# Mutating a minibinder against a Nocardia DUF2493 protein

The target is a DUF2493 domain-containing protein from Nocardia.

Target sequence: MRRLLVTGSRNWTDRQIIRDALAAAWRHLQPGPIVLVHGAARGADTIAADIWTGGGLPTEPHPAKWDQACGPTCTHRRQRDSRVYHTCAGGIRNQLMVDLGADLVLGFPIGAGWSGTKDCLARARAAGIRDVREHQSGPVGGSR

Starting binder sequence: SIKKLIDKFQKAIEDYKKEHGGGSEQLKSIEKKLDEAVESFKGYSSEEEEQEIRAGLAQVSFDLLELKD

Structure prediction before any mutation:
């Protein structure tokens, strides 16, 4: 079973870029079954999972556990309305997905700054995953 | 299931033809791939054959998404 890891912005909306990247990754990893591994977030993860399952292909979701502290001295606690959440949860989930292994990683970041997507891509590269493909949100400006 | 995927893609093709008409080369290519999966589905008996059918259907899915864009 090949493992295709997707990570991307919660604000990603361009379905065509994700579809084209998934199709290319699928062809590259043939033959054999491929599971889509993702963080179950809004945006890129949801779009990718919808496309993948629409083709009858299996997924493996890993939602972050926002309500769990990273340890007894956790300083990442935040509160929104009636919910407590921990900002460390995204990194813990990203590391879990990388530790489970991936044959190919697709990244869909928005912007130049550090993000959860960039965090996951960095963890994948640090783990020695060689095929890591990063995609821009929409076409590179073609203006002169 | 394979049968449900085939039914879904057959319906998607019929709906597309009702809206846009038939006859494009892109649509004909998709129909051919789906027909091949249908024929294989009728007689497959191994895990390898099942996986080949599922791979063909995955390609149909990506092609249909591209056609609709």
């Amino acid at each position: 079973m090949r493992r295709l890891l997707v990570t991307g912005s919660r604000n990603w909306t361009d379905r065509q870029i994700i579809r084209d990247a998934l199709a290319a990754a699928w062809r590259h990893l043939q033959p054999g079954p491929i599971v889509l591994v993702h963080g179950a977030a809004r945006g890129a993860d949801t779009i990718a999972a919808d496309i993948w399952t629409g083709g009858g292909l299996p997924t493996e979701p890993h939602p972050a556990k926002w309500d769990q502290a990273c340890g007894p001295t956790c300083t990442h606690r935040r509160q929104r309305d009636s919910r407590v959440y921990h900002t460390c949860a995204g990194g813990i989930r990203n590391q879990l997905m990388v530790d489970l292994g991936a044959d190919l990683v697709l990244g869909f970041p928005i912007g130049a700054g550090w993000s959860g997507t960039k965090d996951c891509l960095a963890r994948a590269r640090a783990a020695g995953i060689r095929d890591v493909r990063e995609h821009q949100s929409g076409p590179v400006g073609g203006s002169r | 299931s394979i049968k449900k995927l085939i039914d879904k893609f057959q319906k998607a093709i019929e709906d597309y033809k009702k809206e846009h008409g038939g006859g494009s080369e892109q649509l004909k290519s998709i129909e051919k791939k789906l027909d091949e999966a249908v024929e294989s589905f009728k007689g497959y008996s191994s895990e390898e054959e099942e996986q080949e059918i599922r791979a063909g259907l995955a390609q149909v899915s990506f092609d249909l998404l591209e056609l609709k864009d």

All structures and outcomes here come from computational predictions, not from measurements.

## Leucine 65 to aspartate

Leu65, in the binder's third helix, rests against the target's Arg19 and Ile51, and its backbone hydrogen-bonds to Arg19. In the presence of aspartate, predicted binding appears diminished, so the starting binder remains the best design so far.

Asp65 forms salt bridges with the target's Arg15 and Arg19, but leaves Ile51 and sits near the like-charged Asp50. The binder's Leu5, Ala58 and Gln59 also lose contacts. Here these costs seem to outweigh the new charge pairs.

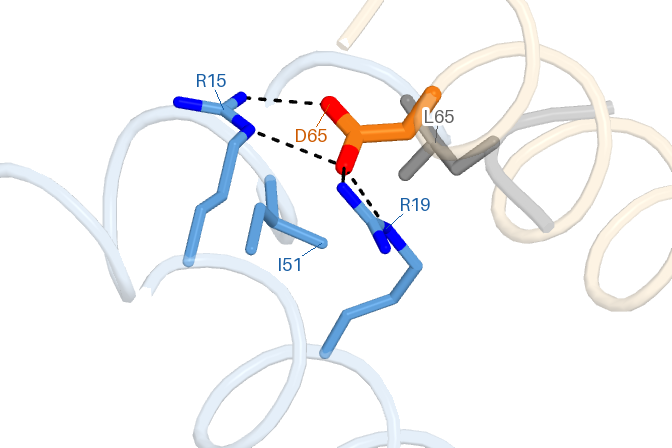
Leucine 65 to aspartate beside target Arg15, Arg19 and Ile51, with the old side chain gray, the new one orange and target residues blue. In every panel, a dashed line is a polar contact in that particular model; the discussion ignores those that don't recur across predictions.

## Phenylalanine 9 to leucine and alanine 55 to leucine

Phe9, in the binder's first helix, grazes target Gly54 and Gly55, while Ala55, in the third, brushes target Trp26 and Gln30. Given both leucines, the model would expect greatly diminished binding, and they are dropped.

The candidate cannot be placed reliably on the target, and this pairing does not show which mutation is responsible.

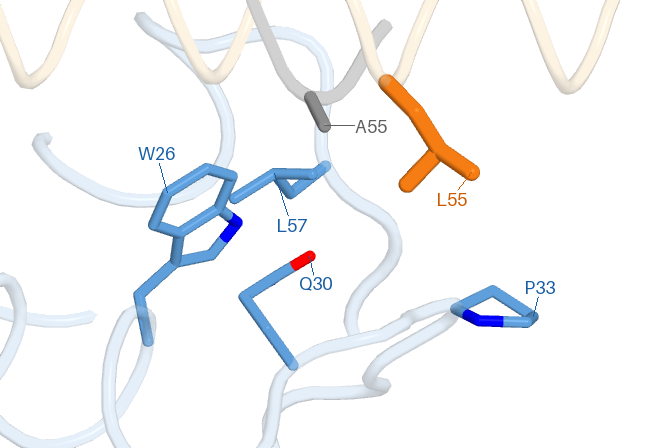
Alanine 55 to leucine, with target Trp26, Gln30, Pro33 and Leu57.

## Glutamine 51 to asparagine and alanine 55 to tyrosine

The binder's Gln51 just reaches target Pro33, and Ala55 lies lightly against Trp26 and Gln30. When you put these mutations into the binder, predicted affinity falls sharply, so neither is kept.

Asn51 makes no lasting contact, while Tyr55 meets target Gln30 and Gly32 and hydrogen-bonds to the Gly32 backbone. Both candidates with a bulky residue at 55 fare badly, which may reflect limited room, though each carries another mutation.

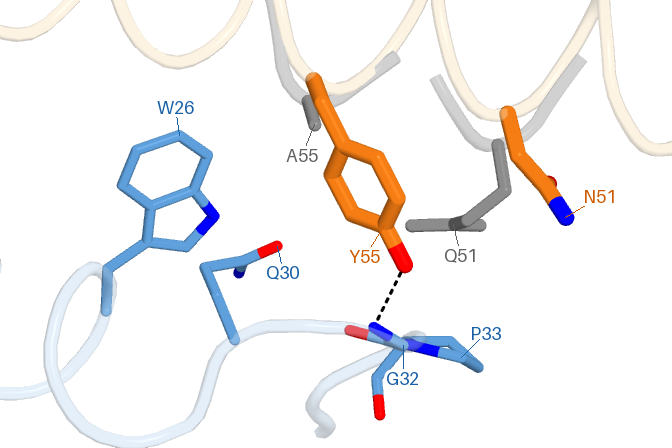
Alanine 55 to tyrosine and glutamine 51 to asparagine, with target Trp26, Gln30, Gly32 and Pro33.

## Serine 61 to glutamine

The binder's Ser61 skims Gly54 and Gly55 at the end of a target helix. In the glutamine variant, the modelled interaction is greatly weakened, and serine stays.

Gln61 lies against both glycines and hydrogen-bonds to the backbone of target Ile51. These contacts look favorable and do not explain the loss. The long side chain may be awkward to fit so close to the target's backbone.

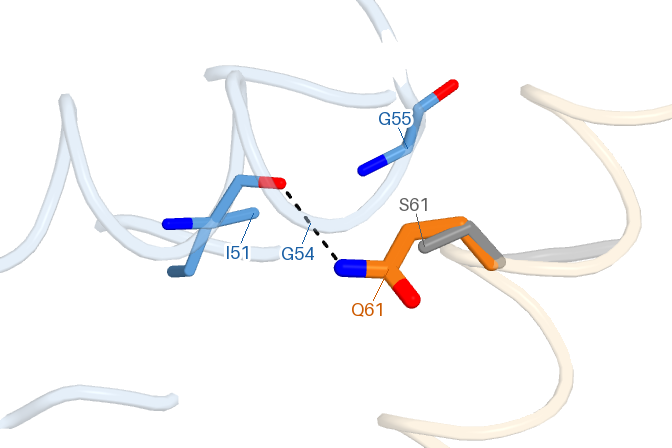
Serine 61 to glutamine, with target Ile51, Gly54 and Gly55.

## Alanine 58 to valine and leucine 65 to glutamine

The binder's Ala58 sits against target Trp26 and Leu57, and Leu65 against Arg19 and Ile51. Predicted binding is essentially unaffected by the pair, which is not adopted.

Val58 keeps alanine's partners. Gln65 gives up Arg19, stays against Ile51, and hydrogen-bonds to Arg15 and the Ile51 backbone. Both mutations could be neutral, or their effects could cancel.

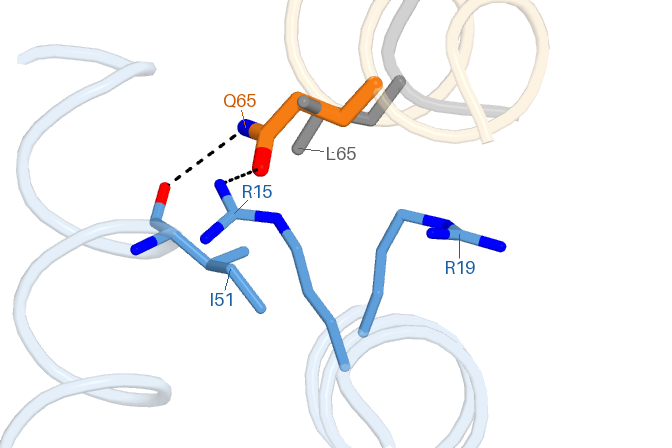
Leucine 65 to glutamine, with target Arg15, Arg19 and Ile51.

## Glutamine 51 to aspartate and glutamate 66 to alanine

The binder's Gln51 and Glu66 make only glancing contact, with target Pro33 and Arg19 respectively. For this candidate, the model expects binding to fall, and the starting binder stands.

Asp51 has no stable partner on the target, and Ala66 still brushes Arg19. Such small contact changes leave the decline unexplained.

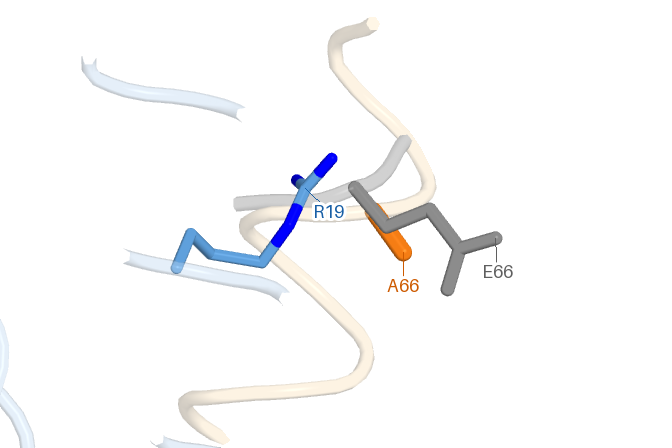
Glutamate 66 to alanine, with target Arg19.

## Phenylalanine 62 to histidine and glutamate 66 to leucine

The binder's Phe62 nestles among target Leu22, Ala23, Trp26 and Trp52, while Glu66 grazes Arg19. In the presence of these mutations, predicted binding appears severely diminished, and both are discarded.

No dependable binding arrangement emerges. Histidine is smaller and more polar than phenylalanine and probably suits this hydrophobic patch poorly, although Leu66 may contribute.

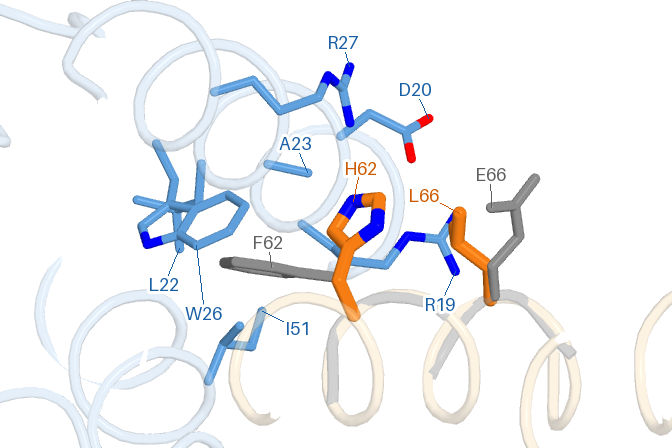
Phenylalanine 62 to histidine and glutamate 66 to leucine, laid onto the earlier design's pose near target Arg19, Leu22, Ala23 and Trp26.

## Phenylalanine 62 to leucine and aspartate 69 to serine

Phe62 occupies that hydrophobic patch, and Asp69, the binder's last residue, forms a salt bridge with target Arg19. Given these mutations, the model would expect far weaker binding, so neither is carried forward.

Again the binder's placement is uncertain. Leucine is hydrophobic but lacks a broad, flat ring, which may be what the patch needs. Losing the charge at 69 could also be responsible.

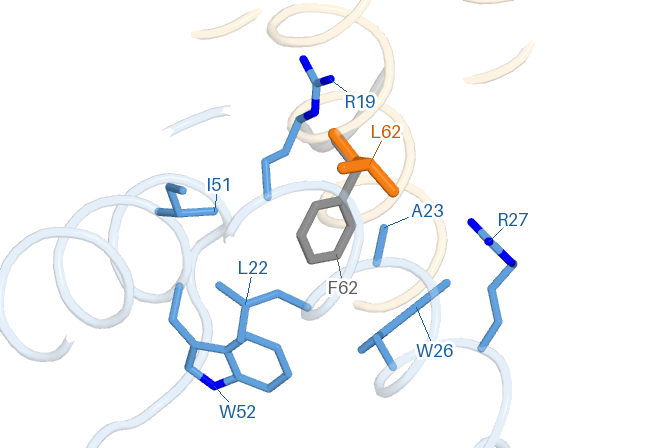
Phenylalanine 62 to leucine, laid onto the earlier design's pose near target Leu22, Ala23, Trp26 and Trp52.

## Glutamate 66 to phenylalanine and aspartate 69 to serine

Both binder residues face target Arg19, Glu66 loosely and Asp69 through its salt bridge. When you put in phenylalanine and serine, computed affinity drops steeply, and the pair is rejected.

Phe66 spreads over target Arg19, Asp20 and Ala23, and Ser69 hydrogen-bonds to Arg19. Removing two negative charges beside an arginine plausibly costs more than these contacts return.

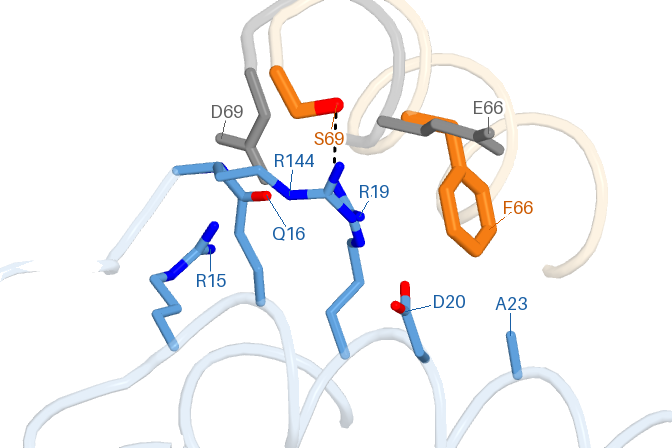
Aspartate 69 to serine and glutamate 66 to phenylalanine, with target Arg15, Arg19, Asp20 and Ala23.

## Alanine 58 to valine

The binder's Ala58, which touches target Trp26 and Leu57, now changes alone. In the valine variant, the predicted interaction is strengthened. This becomes the best design so far, and later candidates inherit Val58.

Valine keeps the same partners, and its extra methyl groups probably fill the space between them more snugly, even though the binder's Phe62 loses touch with target Trp52. In hindsight, Gln65 seems to have offset this benefit in the earlier pair.

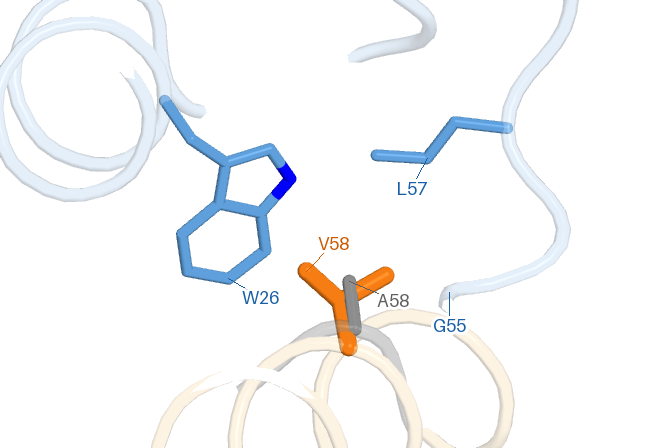
Alanine 58 to valine, with target Trp26, Gly55 and Leu57.

## Glutamate 66 to alanine

In the best design so far, Glu66 lies against target Arg19. Here alanine is examined alone, and predicted binding is about the same, so glutamate stays.

Ala66 only brushes the arginine, suggesting that the glutamate adds little. That points toward Asp51 as the cause of the earlier decline, although that candidate lacked Val58.

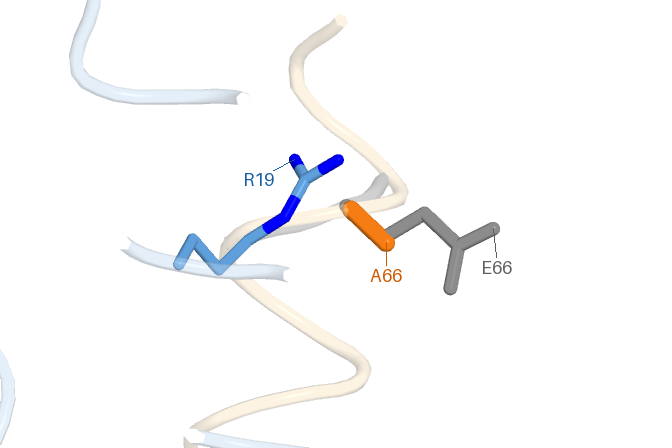
Glutamate 66 to alanine, beside target Arg19.

## Glutamate 48 to lysine and glutamine 59 to glutamate

The binder's Glu48 has no regular contact with the target, while Gln59 leans on target Trp26. For this pair, the model expects binding to hold, and the best design so far is unchanged.

Lys48 also stays clear of the target. Glu59 keeps Trp26 and adds a salt bridge to Arg27. Exposed salt bridges often yield little because water competes for both charges, which may apply here.

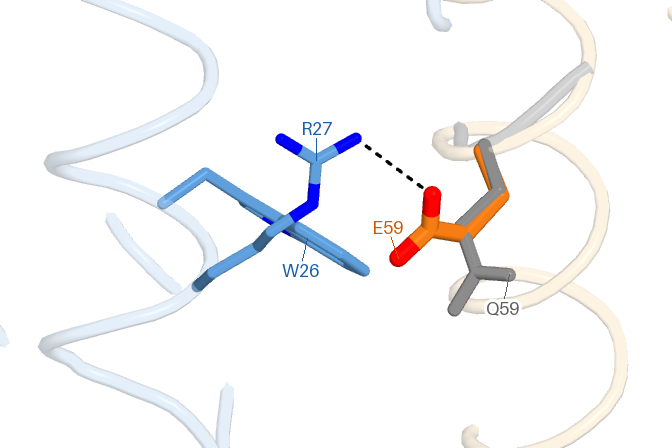
Glutamine 59 to glutamate, with target Trp26 and Arg27.

## Phenylalanine 9 to leucine

The binder's Phe9 makes only faint contact with target Gly54. In the presence of leucine, predicted binding appears greatly diminished, and Phe9 is retained.

Leu9 has no persistent target contact, while the binder's Phe62 regains target Trp52. Neither change explains so large a loss. The ring at 9 may instead brace the binder's own helices, and its removal could account for the earlier double-leucine result.

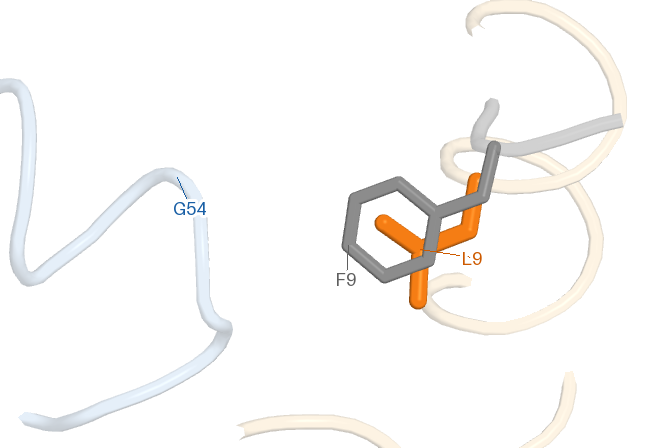
Phenylalanine 9 to leucine, with target Gly54.

## Serine 61 to asparagine and glutamate 66 to alanine

The binder's Ser61 skims target Gly54 and Gly55, and Glu66 lies against Arg19. Given these mutations, the model would expect roughly unaltered binding, and they are not kept.

Asn61 settles against both glycines and hydrogen-bonds to the target's Ile51 backbone. Ala66 stays by Arg19, while the binder's Gln59 slips off Trp26. Asparagine makes the contacts glutamine made without the penalty, perhaps because it is shorter, though the surrounding sequence also differs.

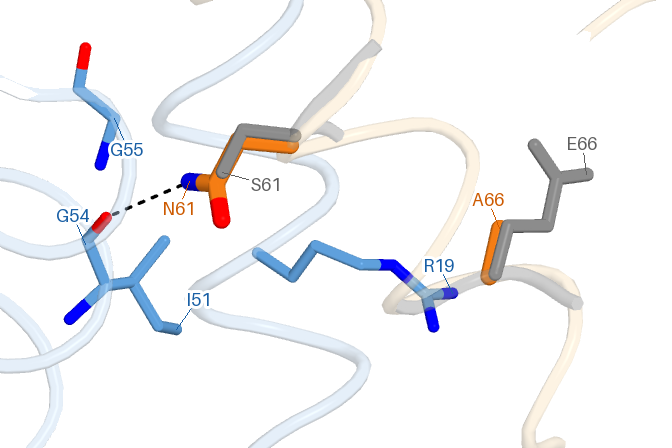
Serine 61 to asparagine and glutamate 66 to alanine, with target Arg19, Ile51, Gly54 and Gly55.

## Glutamine 59 to serine and leucine 65 to tyrosine

The binder's Gln59 touches target Trp26, and Leu65 touches Arg19 and Ile51. When you put in serine and tyrosine, modelled affinity falls heavily, so both are dropped.

The model finds no convincing placement. Tyrosine may crowd the space by Arg19 and Ile51, and serine may be too short to reach Trp26, but the two effects cannot be separated.

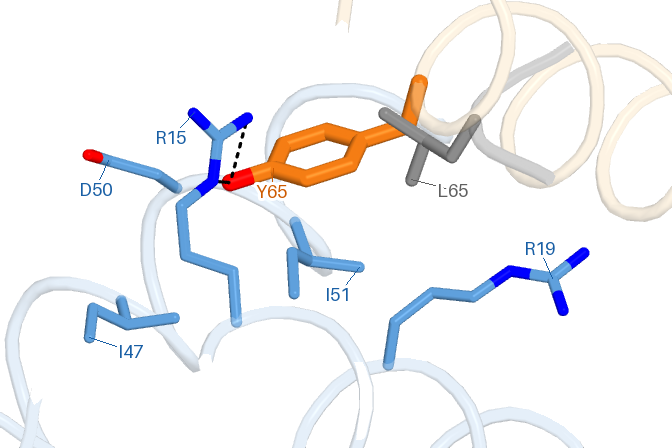
Leucine 65 to tyrosine, with target Arg15, Arg19, Asp50 and Ile51.

## Glutamate 52 to glutamine

Glu52, in the binder's third helix, has no consistent target contact. In the glutamine variant, the predicted interaction is preserved, and the best design so far stands.

Gln52 likewise stays off the target, so this charge seems unimportant. The binder's Gln59 loses Trp26 again without evident cost.

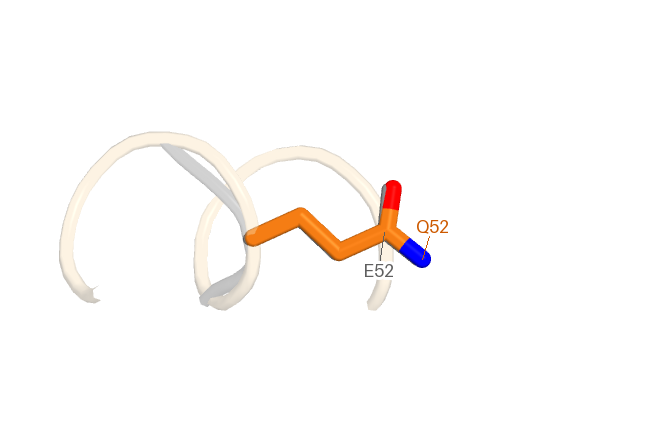
Glutamate 52 to glutamine, with no target residue close enough to be drawn.

## Serine 61 to asparagine and leucine 65 to aspartate

The binder's Ser61 grazes target Gly54 and Gly55, while Leu65, one helical turn along, meets Arg19 and Ile51. Predicted binding is enhanced by this pair, which joins Val58 in the new best design so far.

Asn61 lies against the glycines and hydrogen-bonds to the Ile51 backbone. Asp65 forms salt bridges with Arg15 and Arg19, though target Asp50 remains close, and the binder's Asp69 now rests against both arginines.

Aspartate alone weakened the starting binder's predicted binding, and asparagine brought no gain alongside Ala66, so context appears to matter. Asn61 and Val58 may hold the helix in place, letting Asp65 use its charge without loosening other contacts.

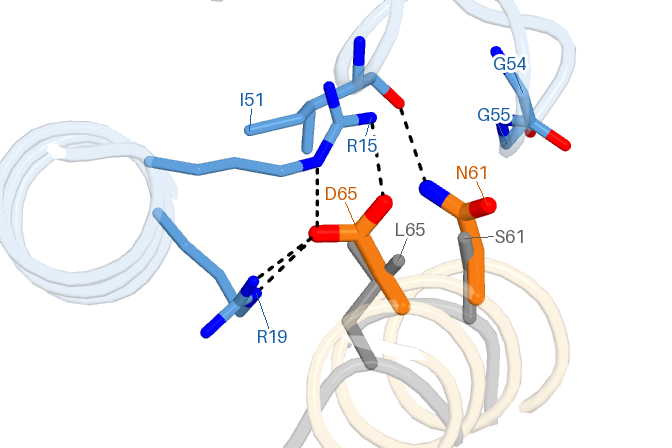
Leucine 65 to aspartate and serine 61 to asparagine, with target Arg15, Arg19, Ile51, Gly54 and Gly55.

## Lysine 8 to phenylalanine

Lys8, in the binder's first helix, hydrogen-bonds to the backbone of target Gly54. For phenylalanine, the model expects binding to fall, and lysine stays.

Phe8 finds no lasting contact. Backbone carbonyls at the end of a helix welcome a positively charged hydrogen-bond donor, and losing that donor probably explains the decline.

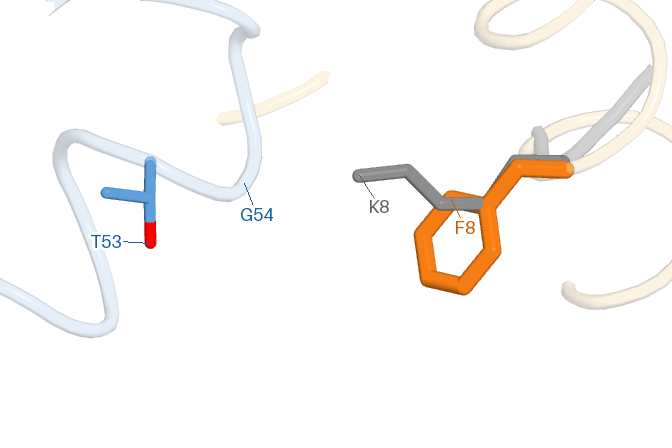
Lysine 8 to phenylalanine, with target Thr53 and Gly54.

## The best design and what the target favors

The best design overall carries alanine 58 to valine, serine 61 to asparagine and leucine 65 to aspartate. Its interface is modelled with confidence, and its predicted binding is far better than the starting binder's.

Final binder sequence: SIKKLIDKFQKAIEDYKKEHGGGSEQLKSIEKKLDEAVESFKGYSSEEEEQEIRAGLVQVNFDLDELKD

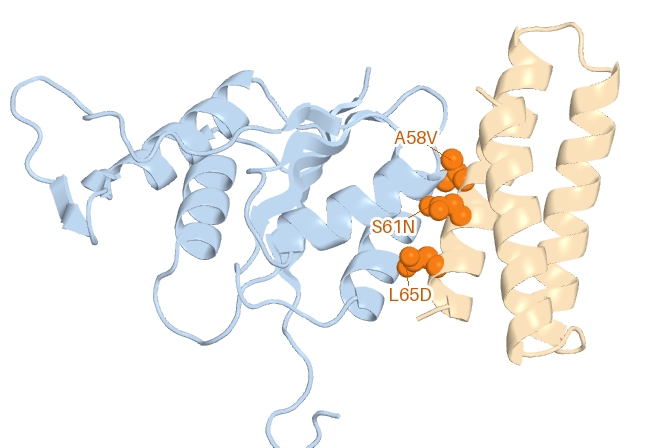
The whole final complex, with the target pale blue, the binder pale orange and side chains that differ from the start as orange spheres.

The predictions favor a hydrophobic center on the binder's third helix. Phe62 covers target Leu22, Ala23, Trp26 and Ile51, and a compact valine at 58 meets Trp26 and Leu57, with Ala55 and Gln59 flanking Trp26.

At the target's Gly54 and Gly55, they favor hydrogen-bond donors that reach nearby backbone: lysine at binder position 8 and, alongside Asp65, asparagine at 61. The binder's Leu5 adds contact with Gly55 and Gly56. Facing target Arg15 and Arg19, they favor aspartates at 65 and 69, although Asp65 helps only in the company of Val58 and Asn61. Binder positions 48, 52 and 66 tolerate some changes without gain.

The predictions argue against leucine at 9, phenylalanine at 8 and glutamine at 61. On evidence from paired mutations only, they also discourage replacing Phe62 or Asp69, shortening Gln51, and placing bulky residues at 55, 65 or 66.